Q: The target is cyclic pyranopterin monophosphate synthase 3, from bacteria.

Target sequence: MNDHDGVLTHLDEQGAARMVDVSAKAVTLRRARASGAVLMKPSTLDMICHGTAAKGDVIATARIAGIMAAKRTGELIPLCHPLGIEAVTVTLEPQGADRLSIAATVTTVARTGVEMEALTAVTVTALTVYDMCKAVDRAMTITDIRLDEKSGGRSGHYRRHDADVKPSDGGSTEDGC

Starting minibinder: MRYYVKELLNEIKAQKPDGEVSSKDIEKLITELNGGKPLEDFTKPPLYDEKEKKWYIEVEPKQ

Computed backbone of the complex, before any changes:
Amino acid sequence: MNDHDGVLTHLDEQGAARMVDVSAKAVTLRRARASGAVLMKPSTLDMICHGTAAKGDVIATARIAGIMAAKRTGELIPLCHPLGIEAVTVTLEPQGADRLSIAATVTTVARTGVEMEALTAVTVTALTVYDMCKAVDRAMTITDIRLDEKSGGRSGHYRRHDADVKPSDGGSTEDGC
Amino acid sequence: MRYYVKELLNEIKAQKPDGEVSSKDIEKLITELNGGKPLEDFTKPPLYDEKEKKWYIEVEPKQ
Repeated sequence: MNDHDGVLTHLDEQGAARMVDVSAKAVTLRRARASGAVLMKPSTLDMICHGTAAKGDVIATARIAGIMAAKRTGELIPLCHPLGIEAVTVTLEPQGADRLSIAATVTTVARTGVEMEALTAVTVTALTVYDMCKAVDRAMTITDIRLDEKSGGRSGHYRRHDADVKPSDGGSTEDGC
Repeated sequence: MRYYVKELLNEIKAQKPDGEVSSKDIEKLITELNGGKPLEDFTKPPLYDEKEKKWYIEVEPKQ
């Protein structure tokens, strides 16, 4: 039923139609990146990284599960419409002794962004890691699922900073970081 | 048709050693293995083959 990108013609009080903005939401390349993590015992992370889990390769399987889940986001998230996905990548990397970091990047050519698809990919990747390893580590914690970056829409580019941006007391700067 | 996850990823890595594996690479490889015929959207999660002790994805040809 929703056949527009949030642009709507409004009638004035005289009943004359205002123009529907047919230029709203061009079809553009859209990209989003999300990340998350699974916290676990060091022995569990070792098992995952050395490929000794009882039911095979956790990383490969979770990667594929997350990729496929991104394609099904519109079936899972009520306000997310189905979207043709151009590409999804998912990476899983050990970080320290007790953390498996997950990142997903999604691209499409569409009128809407893909941040929900990236978040879904990360979430389901994490759930798959949990499910495959829960017999040995039920206390694993999925954490830090967040949007890192998006680009390609009229609203411009978004990028999360790991450190909070503090007010710059005298540091209005070109290129100042 | 059943495509084992590890075999797919190994083949993609062999073709593309410097790149990250993407859904597009997976789709391209499965399409090539299926004679170039169109495929249904393969969005189903991986399944475990108890006999082979391997994870796979199931993909069907498009009508």

A: The structures and binding effects discussed here are computed, not measured, so they may be mistaken.

Q: The first candidate changes the binder from V to A at position 5, G to K at position 19 and E to I at position 20. How does it fare?

A: It is predicted to bind more weakly. In the binder's first helix, V5 rests against target A60 and I64, whereas alanine only grazes I64. Binder I20 keeps the contact with target T91 and adds T89, while position 19 has no lasting contact either way. The lost helix packing may be the cost, though the changes come together.

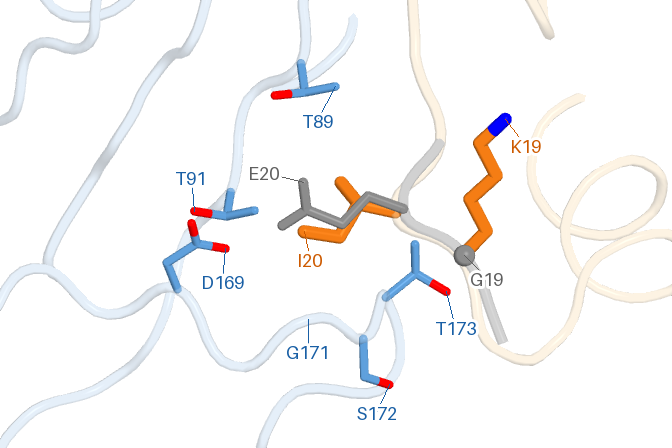
E to I at position 20 and G to K at position 19, with old side chains gray, new ones orange and target residues, including T89 and T91, blue. Dashes in these pictures mark polar contacts in a single prediction; the discussion ignores those that don't recur across predictions.

Q: What about V to R at position 5, V to H at position 21 and S to L at position 22?

A: The model finds this far less likely to bind and cannot place it reliably. Binder V21 and S22 only brush target V88 and T89. A long, charged arginine facing the target's nonpolar A60 and I64 is a plausible problem.

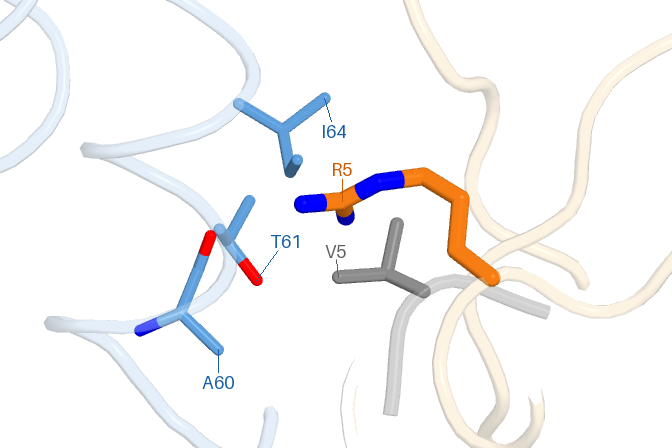
V to R at position 5, overlaid on the earlier pose beside target A60, T61 and I64.

Q: And V to A at position 5 alone?

A: That is inferior by the score. The binder again loses its packing against target A60 and I64, suggesting that valine's extra methyl groups usefully cover this patch in the starting design.

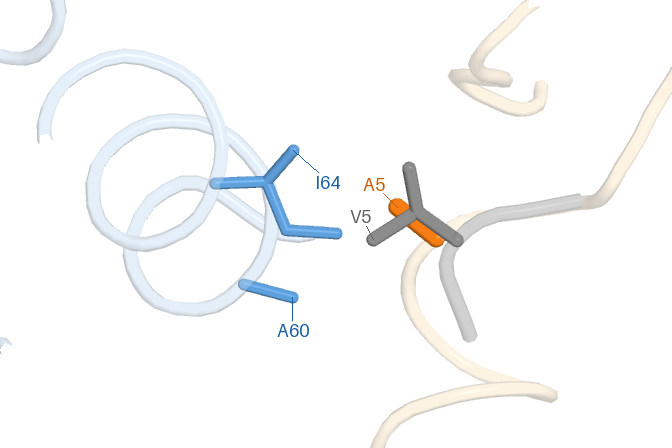
V to A at position 5, with target A60 and I64.

Q: What comes of S to V at position 22, K to E at position 24 and Y to Q at position 48?

A: They are predicted to be very damaging, leaving no dependable pose. Binder K24 forms a salt bridge with target E86, which glutamate would probably repel. Removing binder Y48's ring from target K55 may add to the loss.

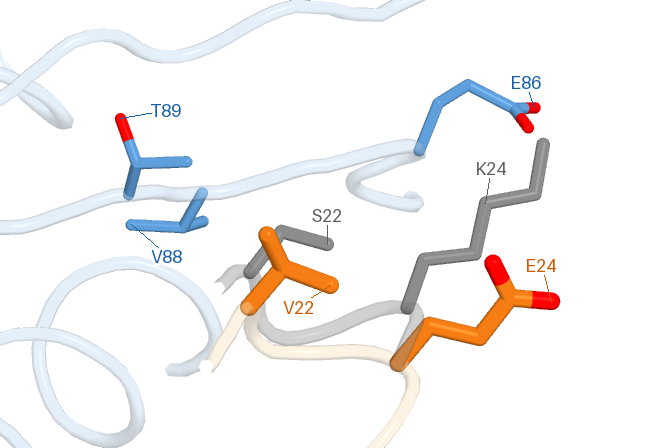
S to V at position 22 and K to E at position 24, with target E86, V88 and T89.

Q: How about S to M at position 22, S to Y at position 23 and Y to W at position 48?

A: This is expected to be a weaker binder. Binder M22 gains target A87, and binder W48 covers target G56 as well as K55. But binder S23's hydrogen bonds to the backbone of target V88 give way to tyrosine packing against target M68 and K71, and binder E27 loses its salt bridge to that lysine. Extra packing apparently cannot replace those polar links.

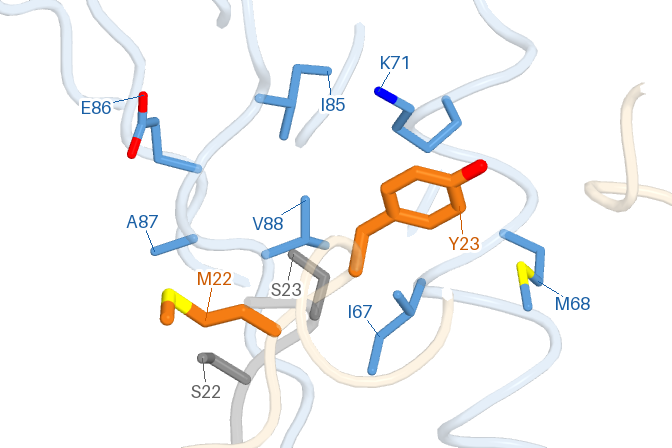
S to Y at position 23 and S to M at position 22, with target M68, K71, A87 and V88.

Q: What does I to V at position 57 do?

A: Predicted binding is weaker. On the binder's third strand, isoleucine lightly touches target I64 and M68, while valine sits against M68. These contacts do not explain the loss.

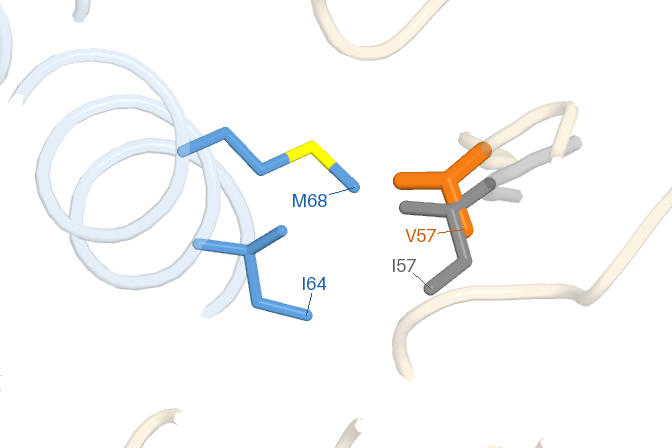
I to V at position 57, with target I64 and M68.

Q: And L to V at position 9, G to K at position 19 and E to D at position 58?

A: This candidate is predicted to bind more tightly and becomes the working design. Binder V9 keeps target A60 but gives up I64, and positions 19 and 58 have no stable contacts. Binder V21 now meets target R63, and binder K13 comes near that arginine despite their shared positive charge. The shorter valine may let the helix settle differently, but its effect is not isolated.

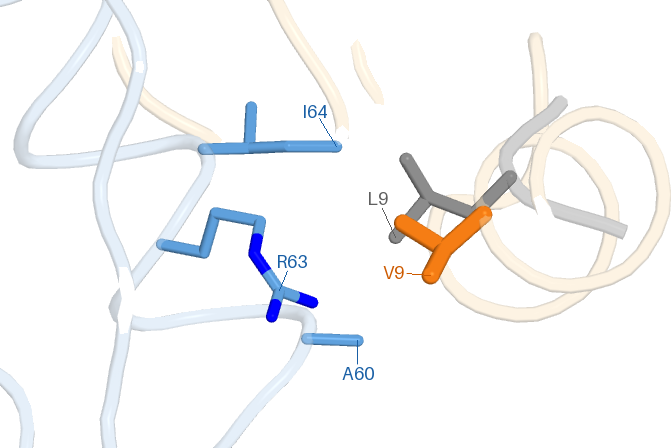
L to V at position 9, with target A60, R63 and I64.

Q: On that background, what does V to A at position 5 give?

A: It is predicted to be advantageous and is carried forward. Valine's packing against target A60 and I64 becomes a light touch on A60, T61 and I64. The same change is unfavorable in the starting design, so context matters: with binder V9 one helical turn away, a smaller residue here may allow a better fit.

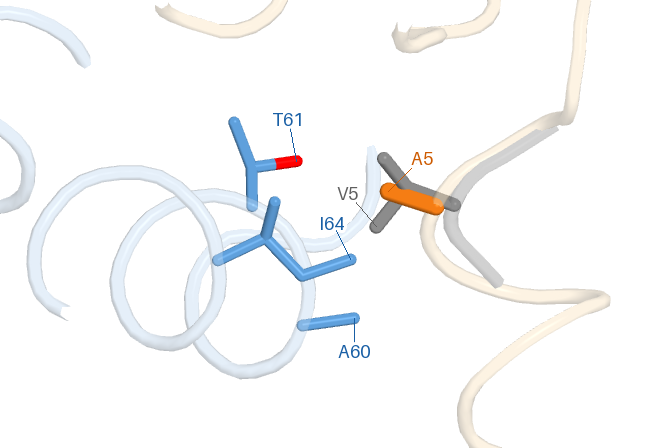
V to A at position 5, with target A60, T61 and I64.

Q: What about R to K at position 2, N to D at position 10, K to I at position 13 and P to G at position 17?

A: The result is superior by the score, and all four join the working design. None of the new residues holds a target contact, and binder E20 loses target T91. Removing binder K13's positive charge from beside target R63 plausibly relieves repulsion, though the other changes may contribute.

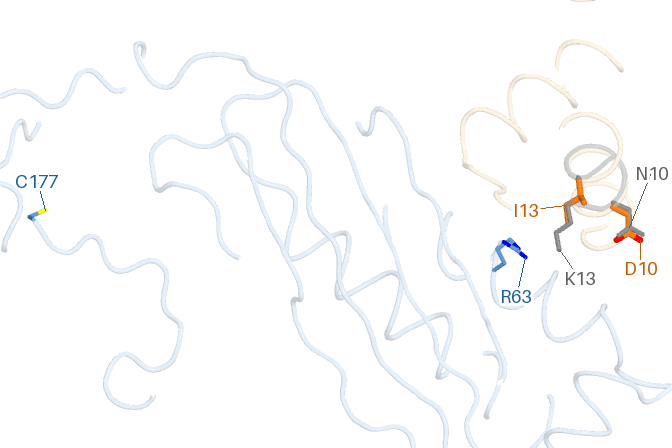
K to I at position 13 and N to D at position 10, with target R63 and C177.

Q: How do K to I at position 6, L to H at position 8, T to F at position 43 and K to I at position 44 fare?

A: By the model, binding is much less likely, and no reliable complex emerges. In the working design, binder K6 lies against target D57, and binder T43 against target K71 and R72. Hydrophobic replacements may suit these charged neighbors poorly, even though removing binder K44 takes a like charge away from target R72.

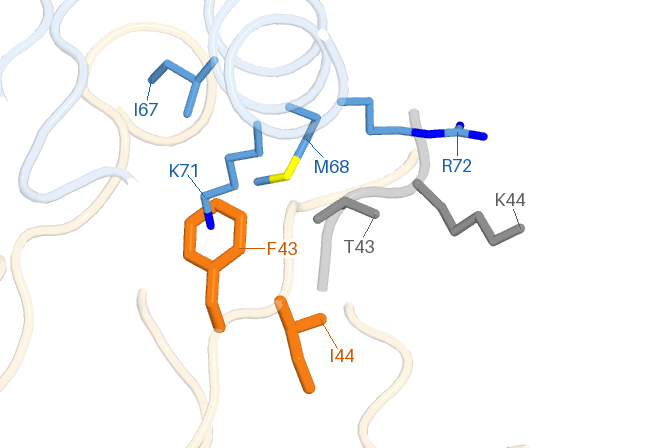
T to F at position 43 and K to I at position 44, overlaid on the earlier pose near target M68, K71 and R72.

Q: And T to W at position 43, P to Q at position 45 and W to N at position 55?

A: A far weaker binder is expected, with its placement uncertain. Binder W55 covers target T61 and M132, a surface asparagine is probably too small to span. Tryptophan at position 43 may also crowd target K71 and R72.

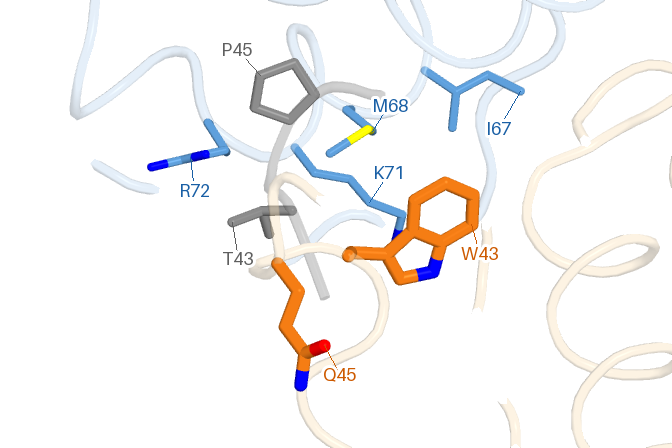
T to W at position 43 and P to Q at position 45, with target M68, K71 and R72.

Q: What happens with A to E at position 5?

A: This single change is predicted to be severely damaging, with no convincing pose. Binder A5 skims target A60, T61 and I64. Glutamate would probably bury a charge there with no opposite charge to balance it.

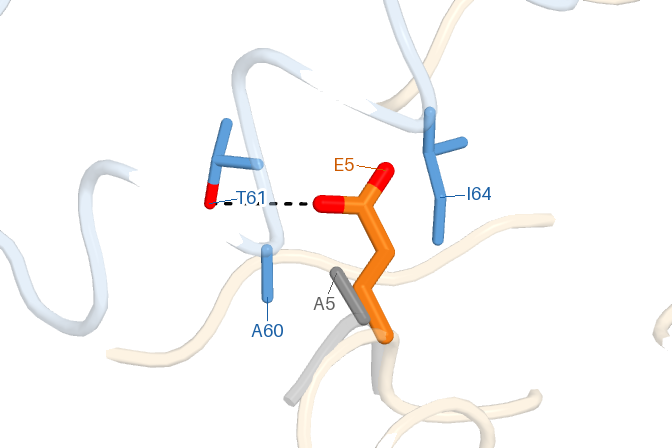
A to E at position 5, with target A60, T61 and I64.

Q: How about V to M at position 9?

A: It is predicted to bind more weakly. In the working design, V9 nestles against target A60, R63 and I64. Methionine loses target R63, as does binder V21. As with the original leucine, a longer side chain may hold this region in a less favorable position.

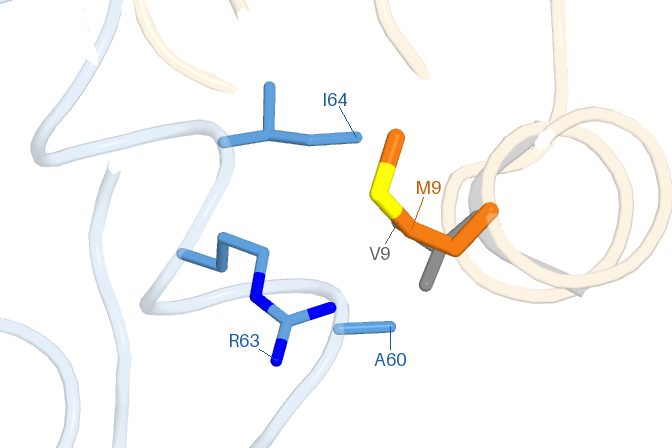
V to M at position 9, with target A60, R63 and I64.

Q: What of Q to R at position 15, L to I at position 39 and P to E at position 61?

A: That candidate is inferior by the score. None of these positions steadily contacts the target, before or after. Binder D41 gains a salt bridge to target K71 and binder I57 gains packing against target M68, so the contacts leave the decline unexplained.

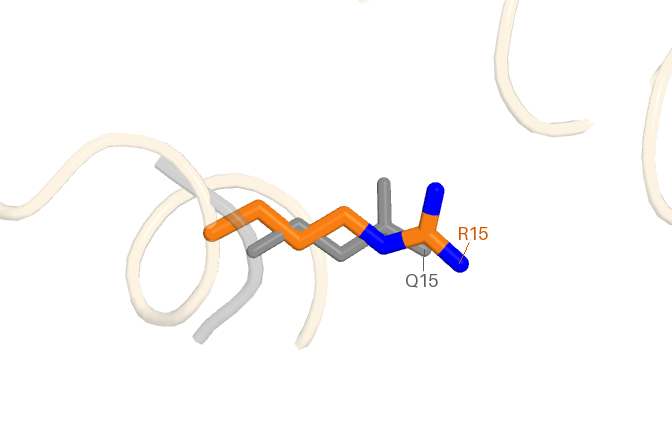
Q to R at position 15, with no target residue near enough to draw.

Q: And L to V at position 8, E to H at position 20 and V to M at position 21?

A: Much weaker binding is predicted. Binder position 8 loses its faint touch on target I64, and position 20 leaves target T89. Binder M21 keeps target R63, and binder I57 gains target I64 and M68. The lost contacts may matter, but hardly account for so large a drop.

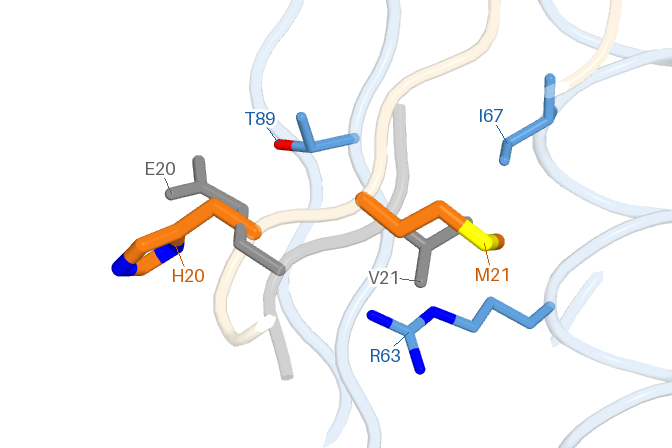
V to M at position 21 and E to H at position 20, with target R63, I67 and T89.

Q: What follows from A to K at position 5, S to F at position 22, F to Y at position 42 and W to R at position 55?

A: This candidate is far less likely to bind, by the model, and has no trustworthy pose. Lysine puts a charge by the target's nonpolar A60 and I64, and arginine replaces the ring covering target T61 and M132. Either could be costly, as could disturbing binder F42, which rests against target M68.

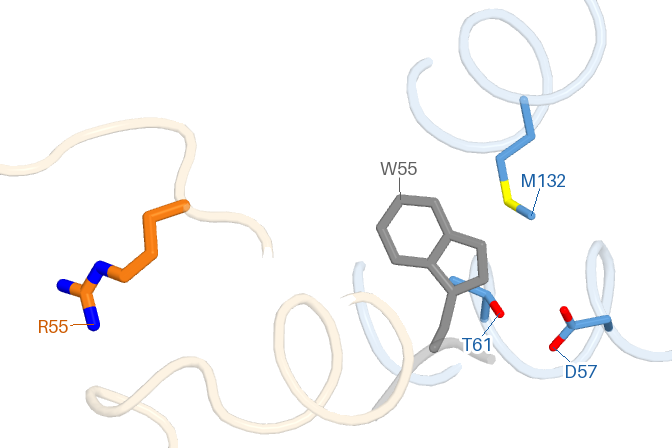
W to R at position 55, overlaid on the earlier pose beside target D57, T61 and M132.

Q: What does E to Y at position 20 do?

A: It is predicted to be tolerated, with essentially no difference, and the working design keeps E20. Tyrosine retains target T89 and adds T91, suggesting that this loop position does not need a negative charge.

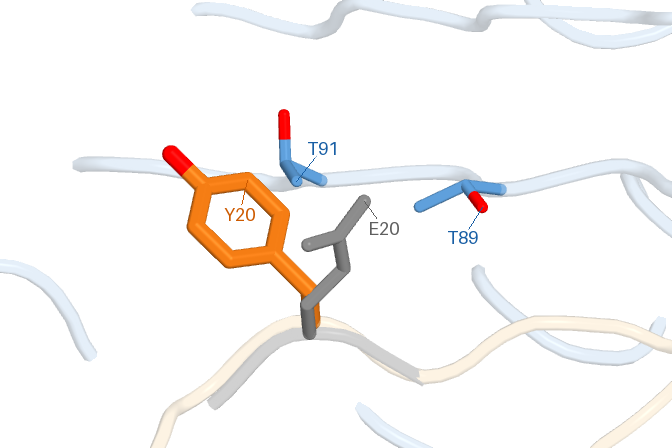
E to Y at position 20, with target T89 and T91.

Q: And S to A at position 23, E to S at position 32 and P to L at position 46?

A: It is expected to be a much weaker binder, with no clear placement. Alanine lacks the hydroxyl that binder S23 offers to the backbone of target V88, and leucine may fit poorly where binder P46 meets target T61, I64 and A65. Position 32 has no lasting contact in the working design. The separate effects are unknown.

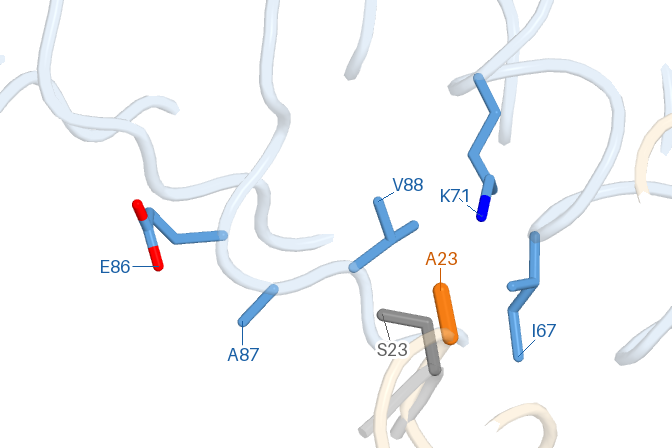
S to A at position 23, with target E86, A87 and V88.

Q: Which design is best overall?

A: The working design, predicted to bind far more tightly than the start, with a confidently modelled interface: MKYYAKELVDEIIAQKGDKEVSSKDIEKLITELNGGKPLEDFTKPPLYDEKEKKWYIDVEPKQ

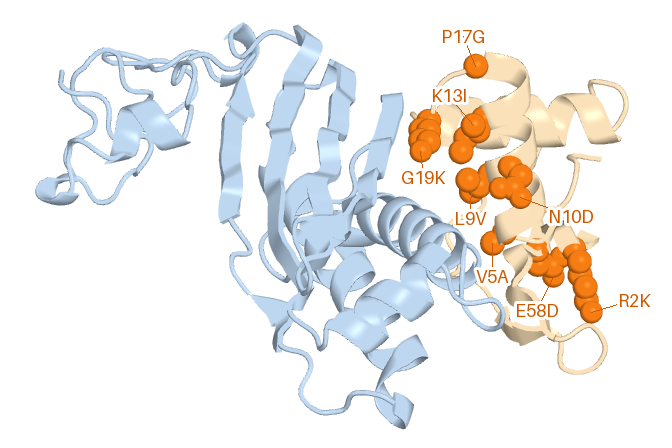
The final complex, with the target pale blue, the binder pale orange and side chains that differ from the start as orange spheres.

Q: What does this target want from a binder?

A: The predictions favor small nonpolar residues facing target A60 and I64: valine at binder position 9 and, in that setting, alanine at 5. They also favor keeping the binder's nonpolar F42, P46 and W55 against that target helix, S23 hydrogen-bonded to target V88, and K24 and E27 paired with target E86 and K71, although none of these is changed alone. They disfavor a charge at position 5 and methionine at 9, and less certainly a positive charge near target R63 or a bulky ring at position 43.